Researcher: Which surface of the target does the binder cover? The target is the DNA mismatch repair protein MutT from Acuticoccus, or possibly one domain of it.

Target sequence: MGLSRALRWRVAALLKPPVSLGVRLIVRDPAGTILLVRHTYTAGWHLPGGGVDVGETAQEAAVRECREETGYVPDGALRLVGVHFNRGYSNRDHVVTYAVDVVDDLNSFPLRAQALEIAEVVAAPIAGLPDGTTASTMRRLAEAFESVPTSTDW

Starting minibinder sequence: QRRAFREFFKRFSERMDDNARRDAEEARDRRSSRERRRRNREQRDRREAREARAMRRLFRQKYAGEADGRRRDRQ

Predicted structure:
């Protein structure tokens, strides 16, 4: 069943360079607070996220990465903000961005950097995002919460 | 749908081959390529920093009163 489909996927994998799929998650609480992380290996504040693993959906990956990086498990429906090509990184990297509005007070939650690659986790008001918040993070926030058209580029 | 997938696959493979050939040519001119890549990164970083500052200013202006209103409006 689906042999022709499975064969096509196998042929495509052998003939194409691999592409990667990552996710980012915008978590916003009722006060307009945004969840951000800072990695040990790169500058700036970013949205929680990471790669999509074999056997999971992109939405599942977004929740998993958020939990792994910050300790927070969002409770709410994820909505799609966009899919962006990260042209300046590896020329193979596509990023799916989701947003979720949660009912928890993020500043009252015991957020913590749980992965070795995460140096710090903060919950910051969208009106006062920390210095060094990346431009790509800002573009995703504008797409999620303003009437800004969704870009195809990261 | 089947034809669109094949066309995407073909175009993707051709683009990857062209990129690989271009990368190989740039590797042969290693010194010039390294300086060019550094300058391009610096220009991109400066542009990104300006954009980030502008967006932070916009968010600060738009949301400061709204955030206060949300917290107080729904007591």
């Amino acid at each position: 069943m689906g042999l022709s489909r499975a064969l096509r996927w196998r042929v495509a994998a052998l003939l194409k360079p691999p592409v990667s799929l990552g996710v980012r998650l915008i978590v916003r609480d009722p006060a307009g607070t945004i969840l951000l992380v800072r990695h040990t290996y790169t500058a700036g504040w970013h949205l929680p996220g990471g790669g999509v693993d074999v056997g999971e959906t992109a939405q599942e990956a977004a929740v998993r990465e958020c939990r792994e990086e910050t300790g927070y498990v969002p409770d709410g429906a994820l909505r799609l903000v966009g899919v962006h090509f990260n042209r300046g990184y590896s020329n193979r990297d596509h990023v799916v961005t989701y947003a979720v509005d949660v009912v928890d007070d993020l500043n009252s939650f015991p957020l913590r950097a749980q992965a070795l690659e995460i140096a710090e986790v903060v919950a910051a008001p969208i009106a006062g995002l920390p210095d060094g918040t990346t431009a790509s993070t800002m573009r995703r926030l504008a797409e999620a919460f303003e009437s800004v058209p969704t870009s195809t580029d990261w | 749908q089947r034809r669109a997938f094949r066309e995407f696959f073909k175009r993707f493979s051709e683009r990857m081959d062209d990129n690989a050939r271009r990368d190989a040519e740039e590797a042969r001119d290693r010194r010039s390529s390294r300086e060019r890549r550094r300058r391009n990164r610096e220009q991109r970083d400066r542009r990104e920093a300006r954009e980030a500052r502008a967006m932070r200013r916009l968010f600060r202006q738009k949301y400061a009163g709204e955030a206060d209103g949300r917290r107080r409006d729904r007591q």

Modeller: It covers a helix near the target's C-terminus and the neighbouring loops. The binder's second helix lays A52, M55, F59 and Y63 along a nonpolar strip formed by target I126, A127, A135, M138, L141 and A142. Around that strip, binder E48 and E51 form salt bridges with target R139, binder R56 with target D131, and binder K62 with target E146. All structures here are computer models, and each effect on binding is predicted from them, not measured.

Researcher: We compare each trial with the incumbent, the best design so far. How do the binder mutations F9Y, E51W and F59V fare?

Modeller: They are predicted to be severely damaging. The model cannot place this variant reliably. F59 rests on target I126, M138, L141 and A142, and valine probably leaves that space underfilled. E51W also removes a salt bridge, so the blame cannot be divided.

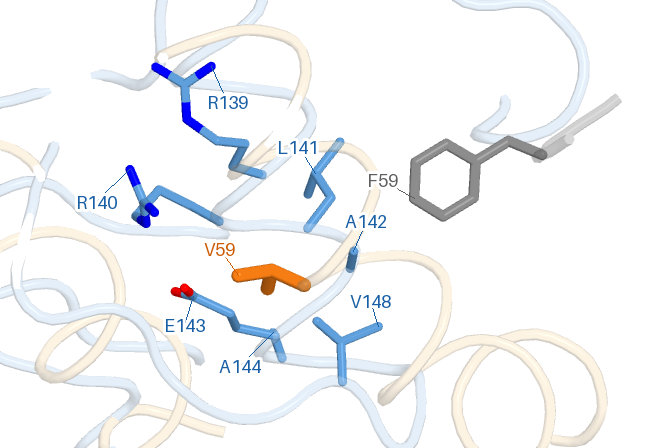
F59V near target R139, L141 and A142, with the old side chain gray, the new one orange and target residues blue. Here and below, any dashes link polar atoms that lie close in one sampled model; the text goes by what most predictions agree on, which may be fewer bonds.

Researcher: What about S13A, A52P and R71G?

Modeller: This is a far poorer predicted binder, with no dependable pose. Only A52 has steady contact beforehand, against target A135. Proline lacks the backbone NH that a helix needs, so it may distort the binding helix.

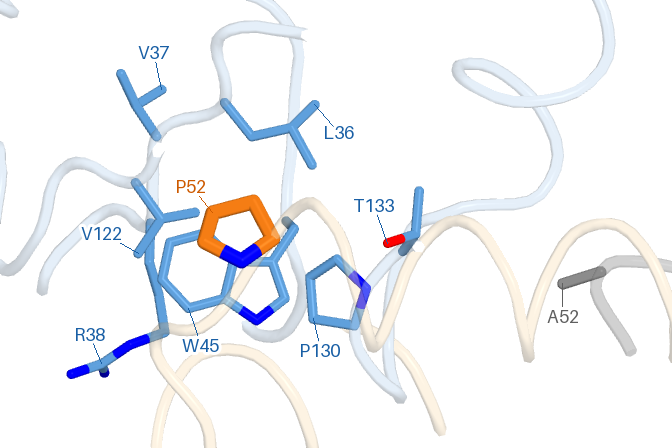
A52P with target residues including P130 and T133.

Researcher: And S13T, R56M and K62A?

Modeller: They are predicted to impair binding, and the pose becomes uncertain. R56 pairs with target D131 and hydrogen-bonds to the backbone of target L129, while K62 pairs with target E146. The neutral replacements can make neither salt bridge, a plausible cost on this acidic rim.

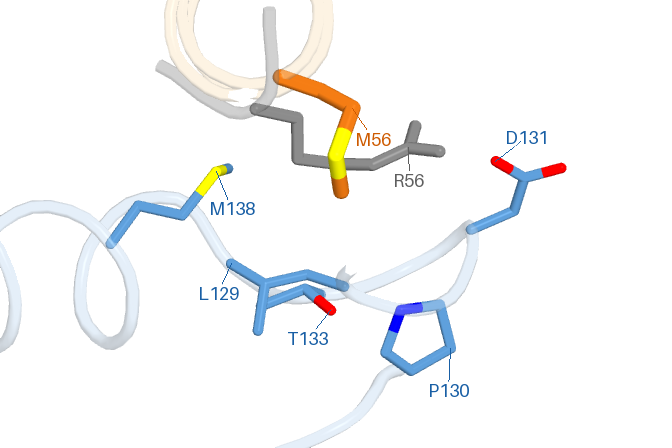
R56M beside target L129, D131 and M138.

Researcher: Suppose the mutations are F5Y, M16L and K62T.

Modeller: That variant is expected to be a weaker binder, and its placement is unresolved. F5 and M16 have no steady contacts to lose, which points tentatively to K62. Threonine is too short and lacks the charge to replace it at target E146.

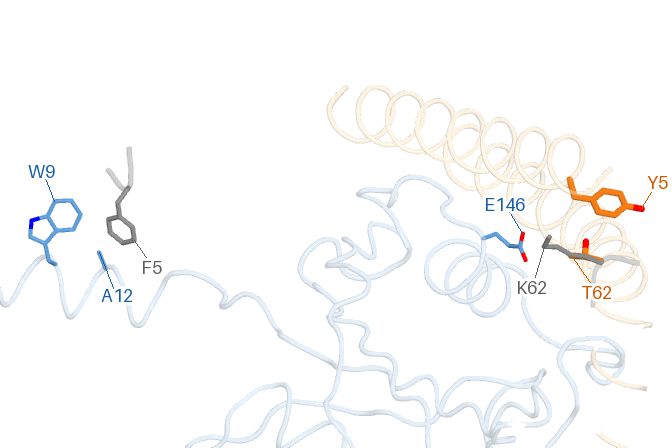
K62T and F5Y with target W9, A12 and E146.

Researcher: What do F9I, A27I and E51S do?

Modeller: They are predicted to be tolerated, with no clear gain. Positions 9 and 27 make no steady contact before or after. Serine gives up E51's contacts with target A135 and R139, so that salt bridge seems dispensable, perhaps because binder E48 also pairs with the arginine. The starting design remains the incumbent.

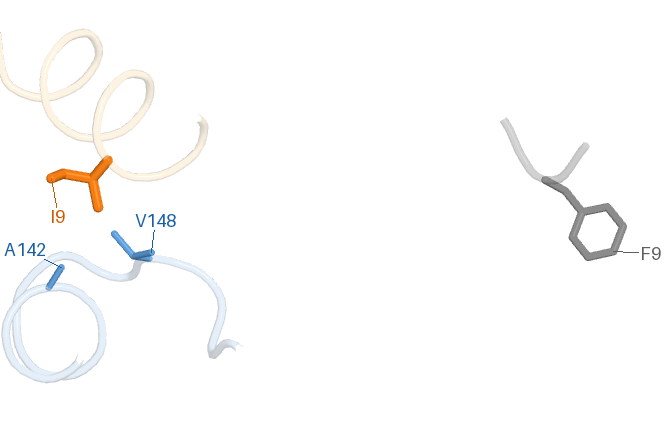
F9I near target A142 and V148.

Researcher: How about R11E, M16Y and R60A?

Modeller: This variant is a better predicted binder, and all three mutations carry forward. Where M16 had no steady contact, Y16 lies against target R139, D153 and W154, hydrogen-bonding to the arginine and the tryptophan's backbone. Binder K10, D17 and A20 also reach the target's tail. E11 makes no steady contact and position 60 still only grazes target A127, so the likeliest benefit is tyrosine's ring and hydroxyl recruiting the first helix.

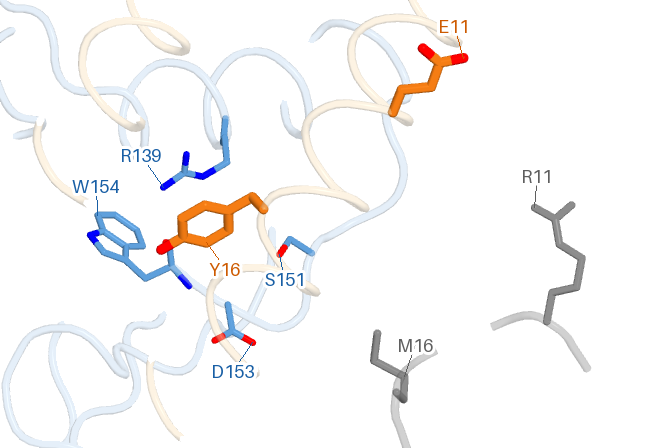
M16Y and R11E with target R139, S151, D153 and W154.

Researcher: On that incumbent, what follows from F12Y, A20R, E26L and E51S?

Modeller: They are predicted to improve binding, and all four are kept. Y12 gains packing and a hydrogen bond with target R139, consistent with its added hydroxyl. R20 retains alanine's contact with target D153 and extends to target R87, hydrogen-bonding to its backbone. L26 and S51 make no steady contact, and E51 was by now only brushing the target. The new polar contacts may explain the gain, though neither is tested alone.

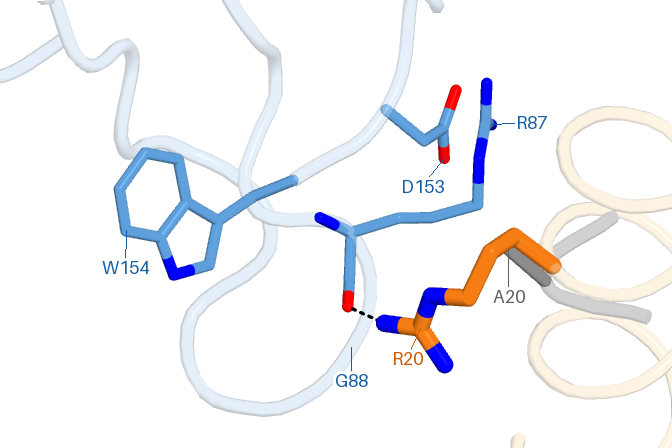
A20R beside target R87, D153 and W154.

Researcher: Take Y12K, D17N, F59E and R71N.

Modeller: The result is far less likely to bind, by the model, which finds no convincing pose. Glutamate would put a charge into the nonpolar patch under F59, and lysine would face positive target R139 in place of Y12. Either could hurt, and D17's hydrogen bonds to target T152 and D153 may also suffer.

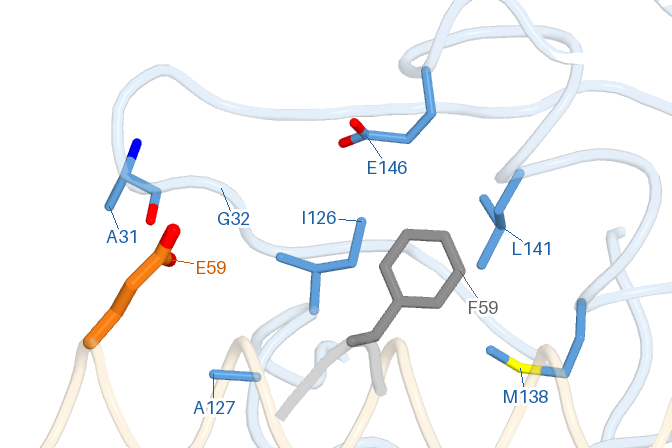
F59E among target I126, M138, L141 and E146.

Researcher: What happens with A52I, K62H, Y63V and R71V?

Modeller: They are predicted to be highly damaging, leaving the pose undetermined. Y63 covers target I126 and A127 and hydrogen-bonds to target E146, a span valine cannot match. Histidine is also a doubtful substitute in K62's salt bridge, so target E146 may lose both partners.

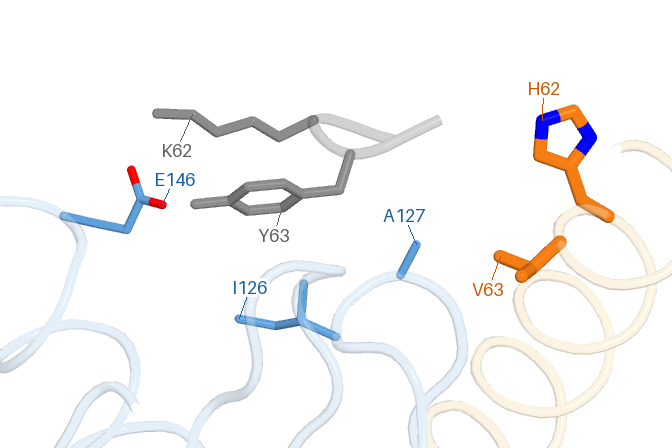
Y63V and K62H beside target I126, A127 and E146.

Researcher: And with E14R, M55L and A64G?

Modeller: This is a poorer predicted binder. L55 keeps methionine's contacts with target A135 and M138 but loses target R139, and binder F59 and K62 stop packing against target E146. R14 makes no steady contact. Glycine may loosen the helix, but the cause is not isolated.

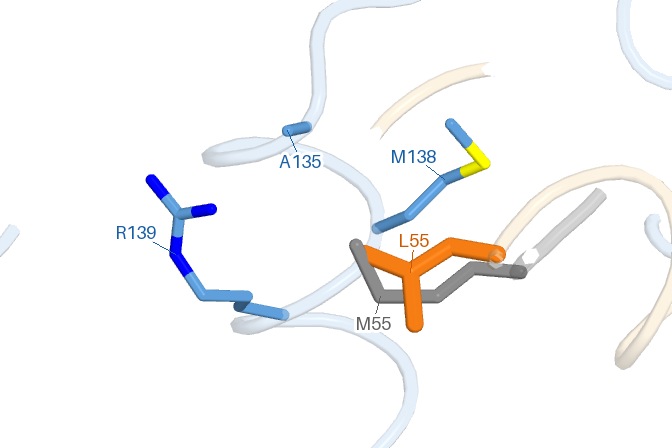
M55L beside target A135, M138 and R139.

Researcher: Where do Y63I, A67Q and R71W leave us?

Modeller: With what is expected to be a much weaker binder, lacking a reliable pose. A67 only skims target A127 and R71 has no steady contact, so Y63 is the main suspect. Isoleucine is nonpolar but offers neither the broad ring nor the hydrogen bond to target E146.

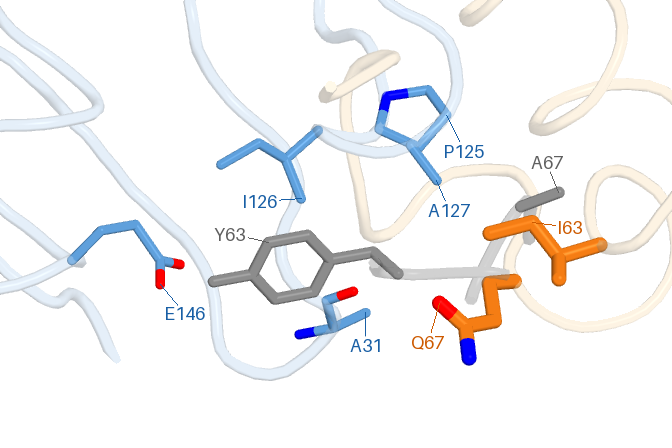
Y63I and A67Q near target I126, A127 and E146.

Researcher: Consider R56K, A60G, Y63F and A67P.

Modeller: They are predicted to impair binding sharply, and no pose is trustworthy. Phenylalanine lacks the hydroxyl that Y63 offers target E146, while lysine keeps R56's charge for target D131. Glycine and proline could both destabilize the helix, so this says little about either conservative swap.

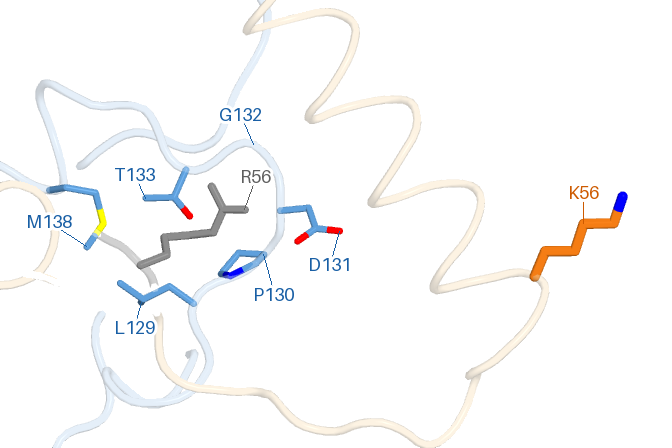
R56K beside target L129, D131 and M138.

Researcher: What is the outcome for D17K, R20K and A52L?

Modeller: They are predicted to be tolerated, about level with the incumbent, which stays. The pose shifts. Both lysines lose their predecessors' contacts with the target's loops, and binder Y12 and Y16 lose their hydrogen bonds to target R139. However, L52 reaches target M138 as well as A135, and binder F9 gains target M138 and R139. Extra packing may offset the lost polar contacts.

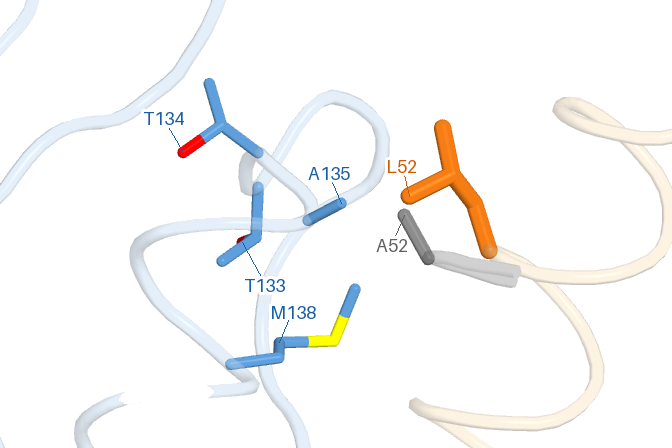
A52L beside target T134, A135 and M138.

Researcher: How do R56K, K62I and E66R compare?

Modeller: The variant is less likely to bind, by the model. K56 preserves the salt bridge to target D131 and contact with target M138, and R66 makes no steady contact. I62 loses target E146, as does binder F59. Although binder R2 picks up a salt bridge to that glutamate, it apparently does not make up for losing K62.

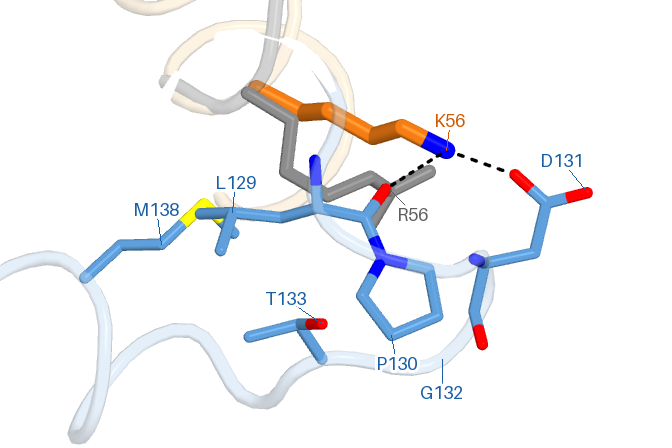
R56K with target L129, D131 and M138.

Researcher: What of E48N, R56D, F59I and Y63F?

Modeller: This is a much poorer predicted binder, which the model cannot position with confidence. Asparagine removes the charge facing target R139, and aspartate would set a like charge beside target D131. The other mutations remove F59's ring and Y63's hydroxyl. Any of these could contribute.

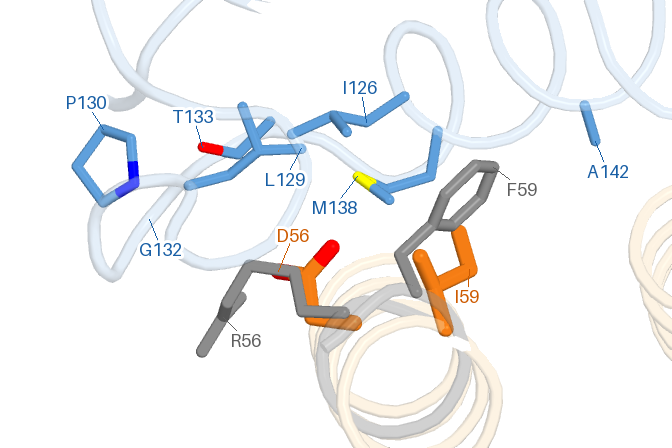
F59I and R56D near target I126, L129, M138 and A142.

Researcher: And F9I, R47L and M55L?

Modeller: They are predicted to be strongly advantageous, and this variant becomes the incumbent. The pose shifts. I9 packs against target R139 and V148, where F9 met target A142 and V148. L55 keeps target M138 and R139 but leaves A135, and L47 makes no steady contact. Binder Y16 trades its hydrogen bonds with target R139 and W154 for one with D153, and binder R6 gains target V148.

The branched side chains may let the helices seat better, but the contacts do not explain so large a gain. F9I and M55L each appeared earlier in trials that brought no improvement, so context seems to matter.

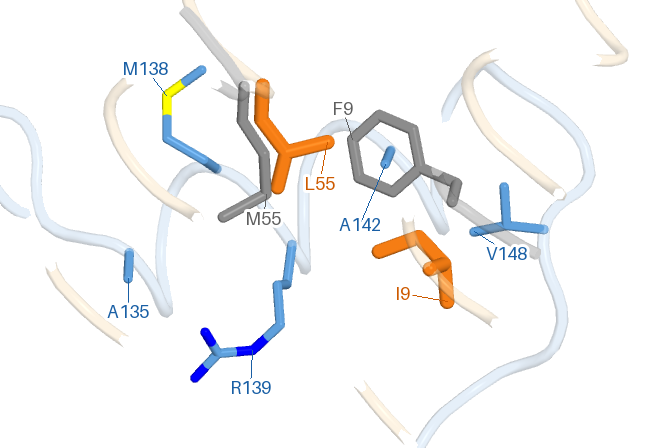
M55L and F9I with target M138, R139, A142 and V148.

Researcher: From there, what do F5R, R6Y and F59V give?

Modeller: A variant expected to be a far weaker binder, with no settled pose. F5 now lies against target E146 and R6 against target V148, so all three mutations alter contacts. As before, valine is probably too small for the patch beneath F59.

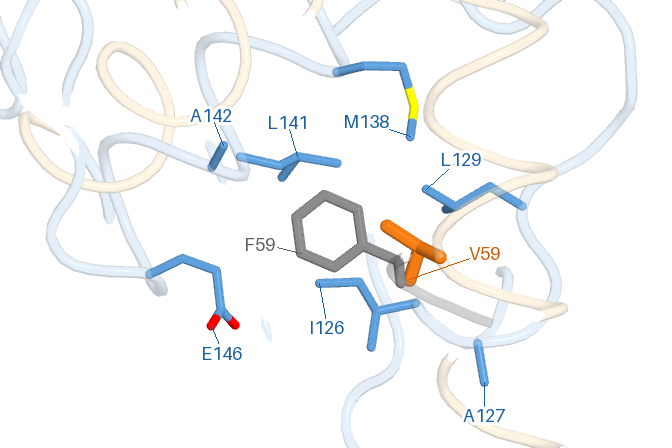
F59V among target I126, M138, L141 and A142.

Researcher: How do A4T, S32G and E48D fare?

Modeller: They are predicted to impair binding. D48 retains glutamate's contact with target A135 and salt bridge to target R139, and the other two positions make no steady contact. Binder Y16 loses its hydrogen bond to target D153. Aspartate's shorter reach might shift the fit, but the contacts leave the reason unclear.

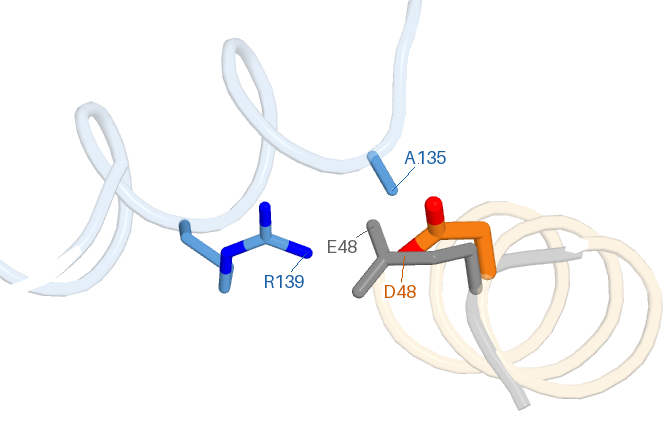
E48D beside target A135 and R139.

Researcher: What about F59S, A60L and Y63H?

Modeller: They are predicted to be very damaging, and the binder cannot be placed reliably. Small, polar serine would leave target M138, L141 and A142 poorly covered. Histidine shortens Y63's reach toward target E146, and leucine adds bulk where A60 just brushes target I126 and A127.

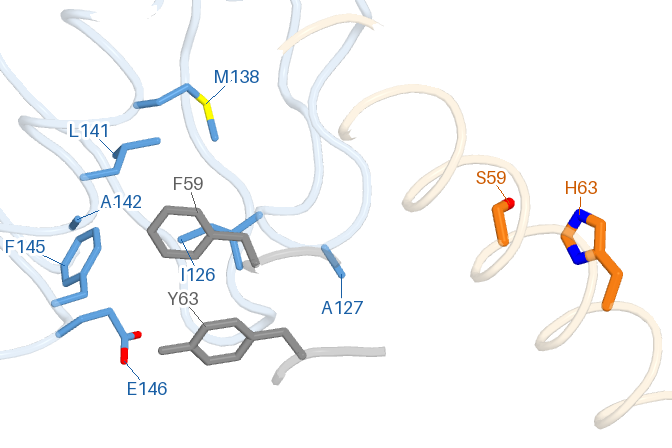
F59S and Y63H near target I126, M138, L141 and E146.

Researcher: Which design is best overall?

Modeller: The incumbent carrying F9I, R11E, F12Y, M16Y, A20R, E26L, R47L, E51S, M55L and R60A. It is a far better predicted binder than the start, and the model is confident of its interface.

Final sequence: QRRAFREFIKEYSERYDDNRRRDAELARDRRSSRERRRRNREQRDRLEARSARALRRLFAQKYAGEADGRRRDRQ

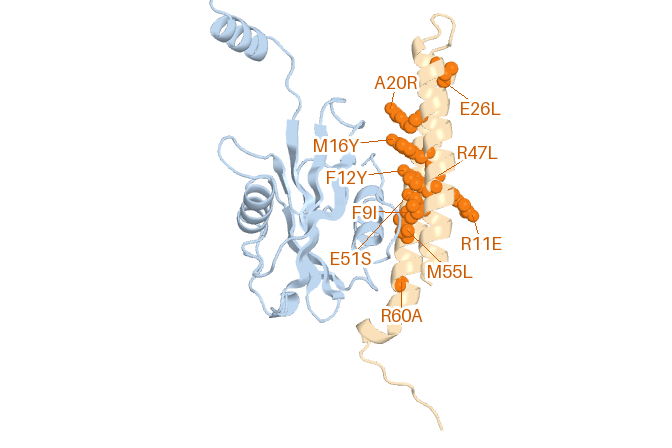
The whole final complex, with the target pale blue, the binder pale orange and side chains that differ from the start as orange spheres.

Researcher: So what does this target want from a binder?

Modeller: The predictions favor a nonpolar centre with matched polar edges, though every trial combines mutations, so single-position rules are inferences. On the second helix, they favor phenylalanine at 59 over target I126, M138, L141 and A142, and tyrosine at 63 reaching target E146. Every trial replacing either fares much worse. Alanine at 52 and leucine at 55 extend the packing over target A135 and M138. At the edges, binder E48, R56 and K62 complement target R139, D131 and E146 respectively, while E51 appears expendable.

On the first helix, the predictions favor tyrosines at 12 and 16 for hydrogen bonds to target R139 and D153, with I9 packing against target R139 and V148. They disfavor shrinking or charging position 59, removing the positive charge at 56 or 62, and putting proline or glycine into the second helix.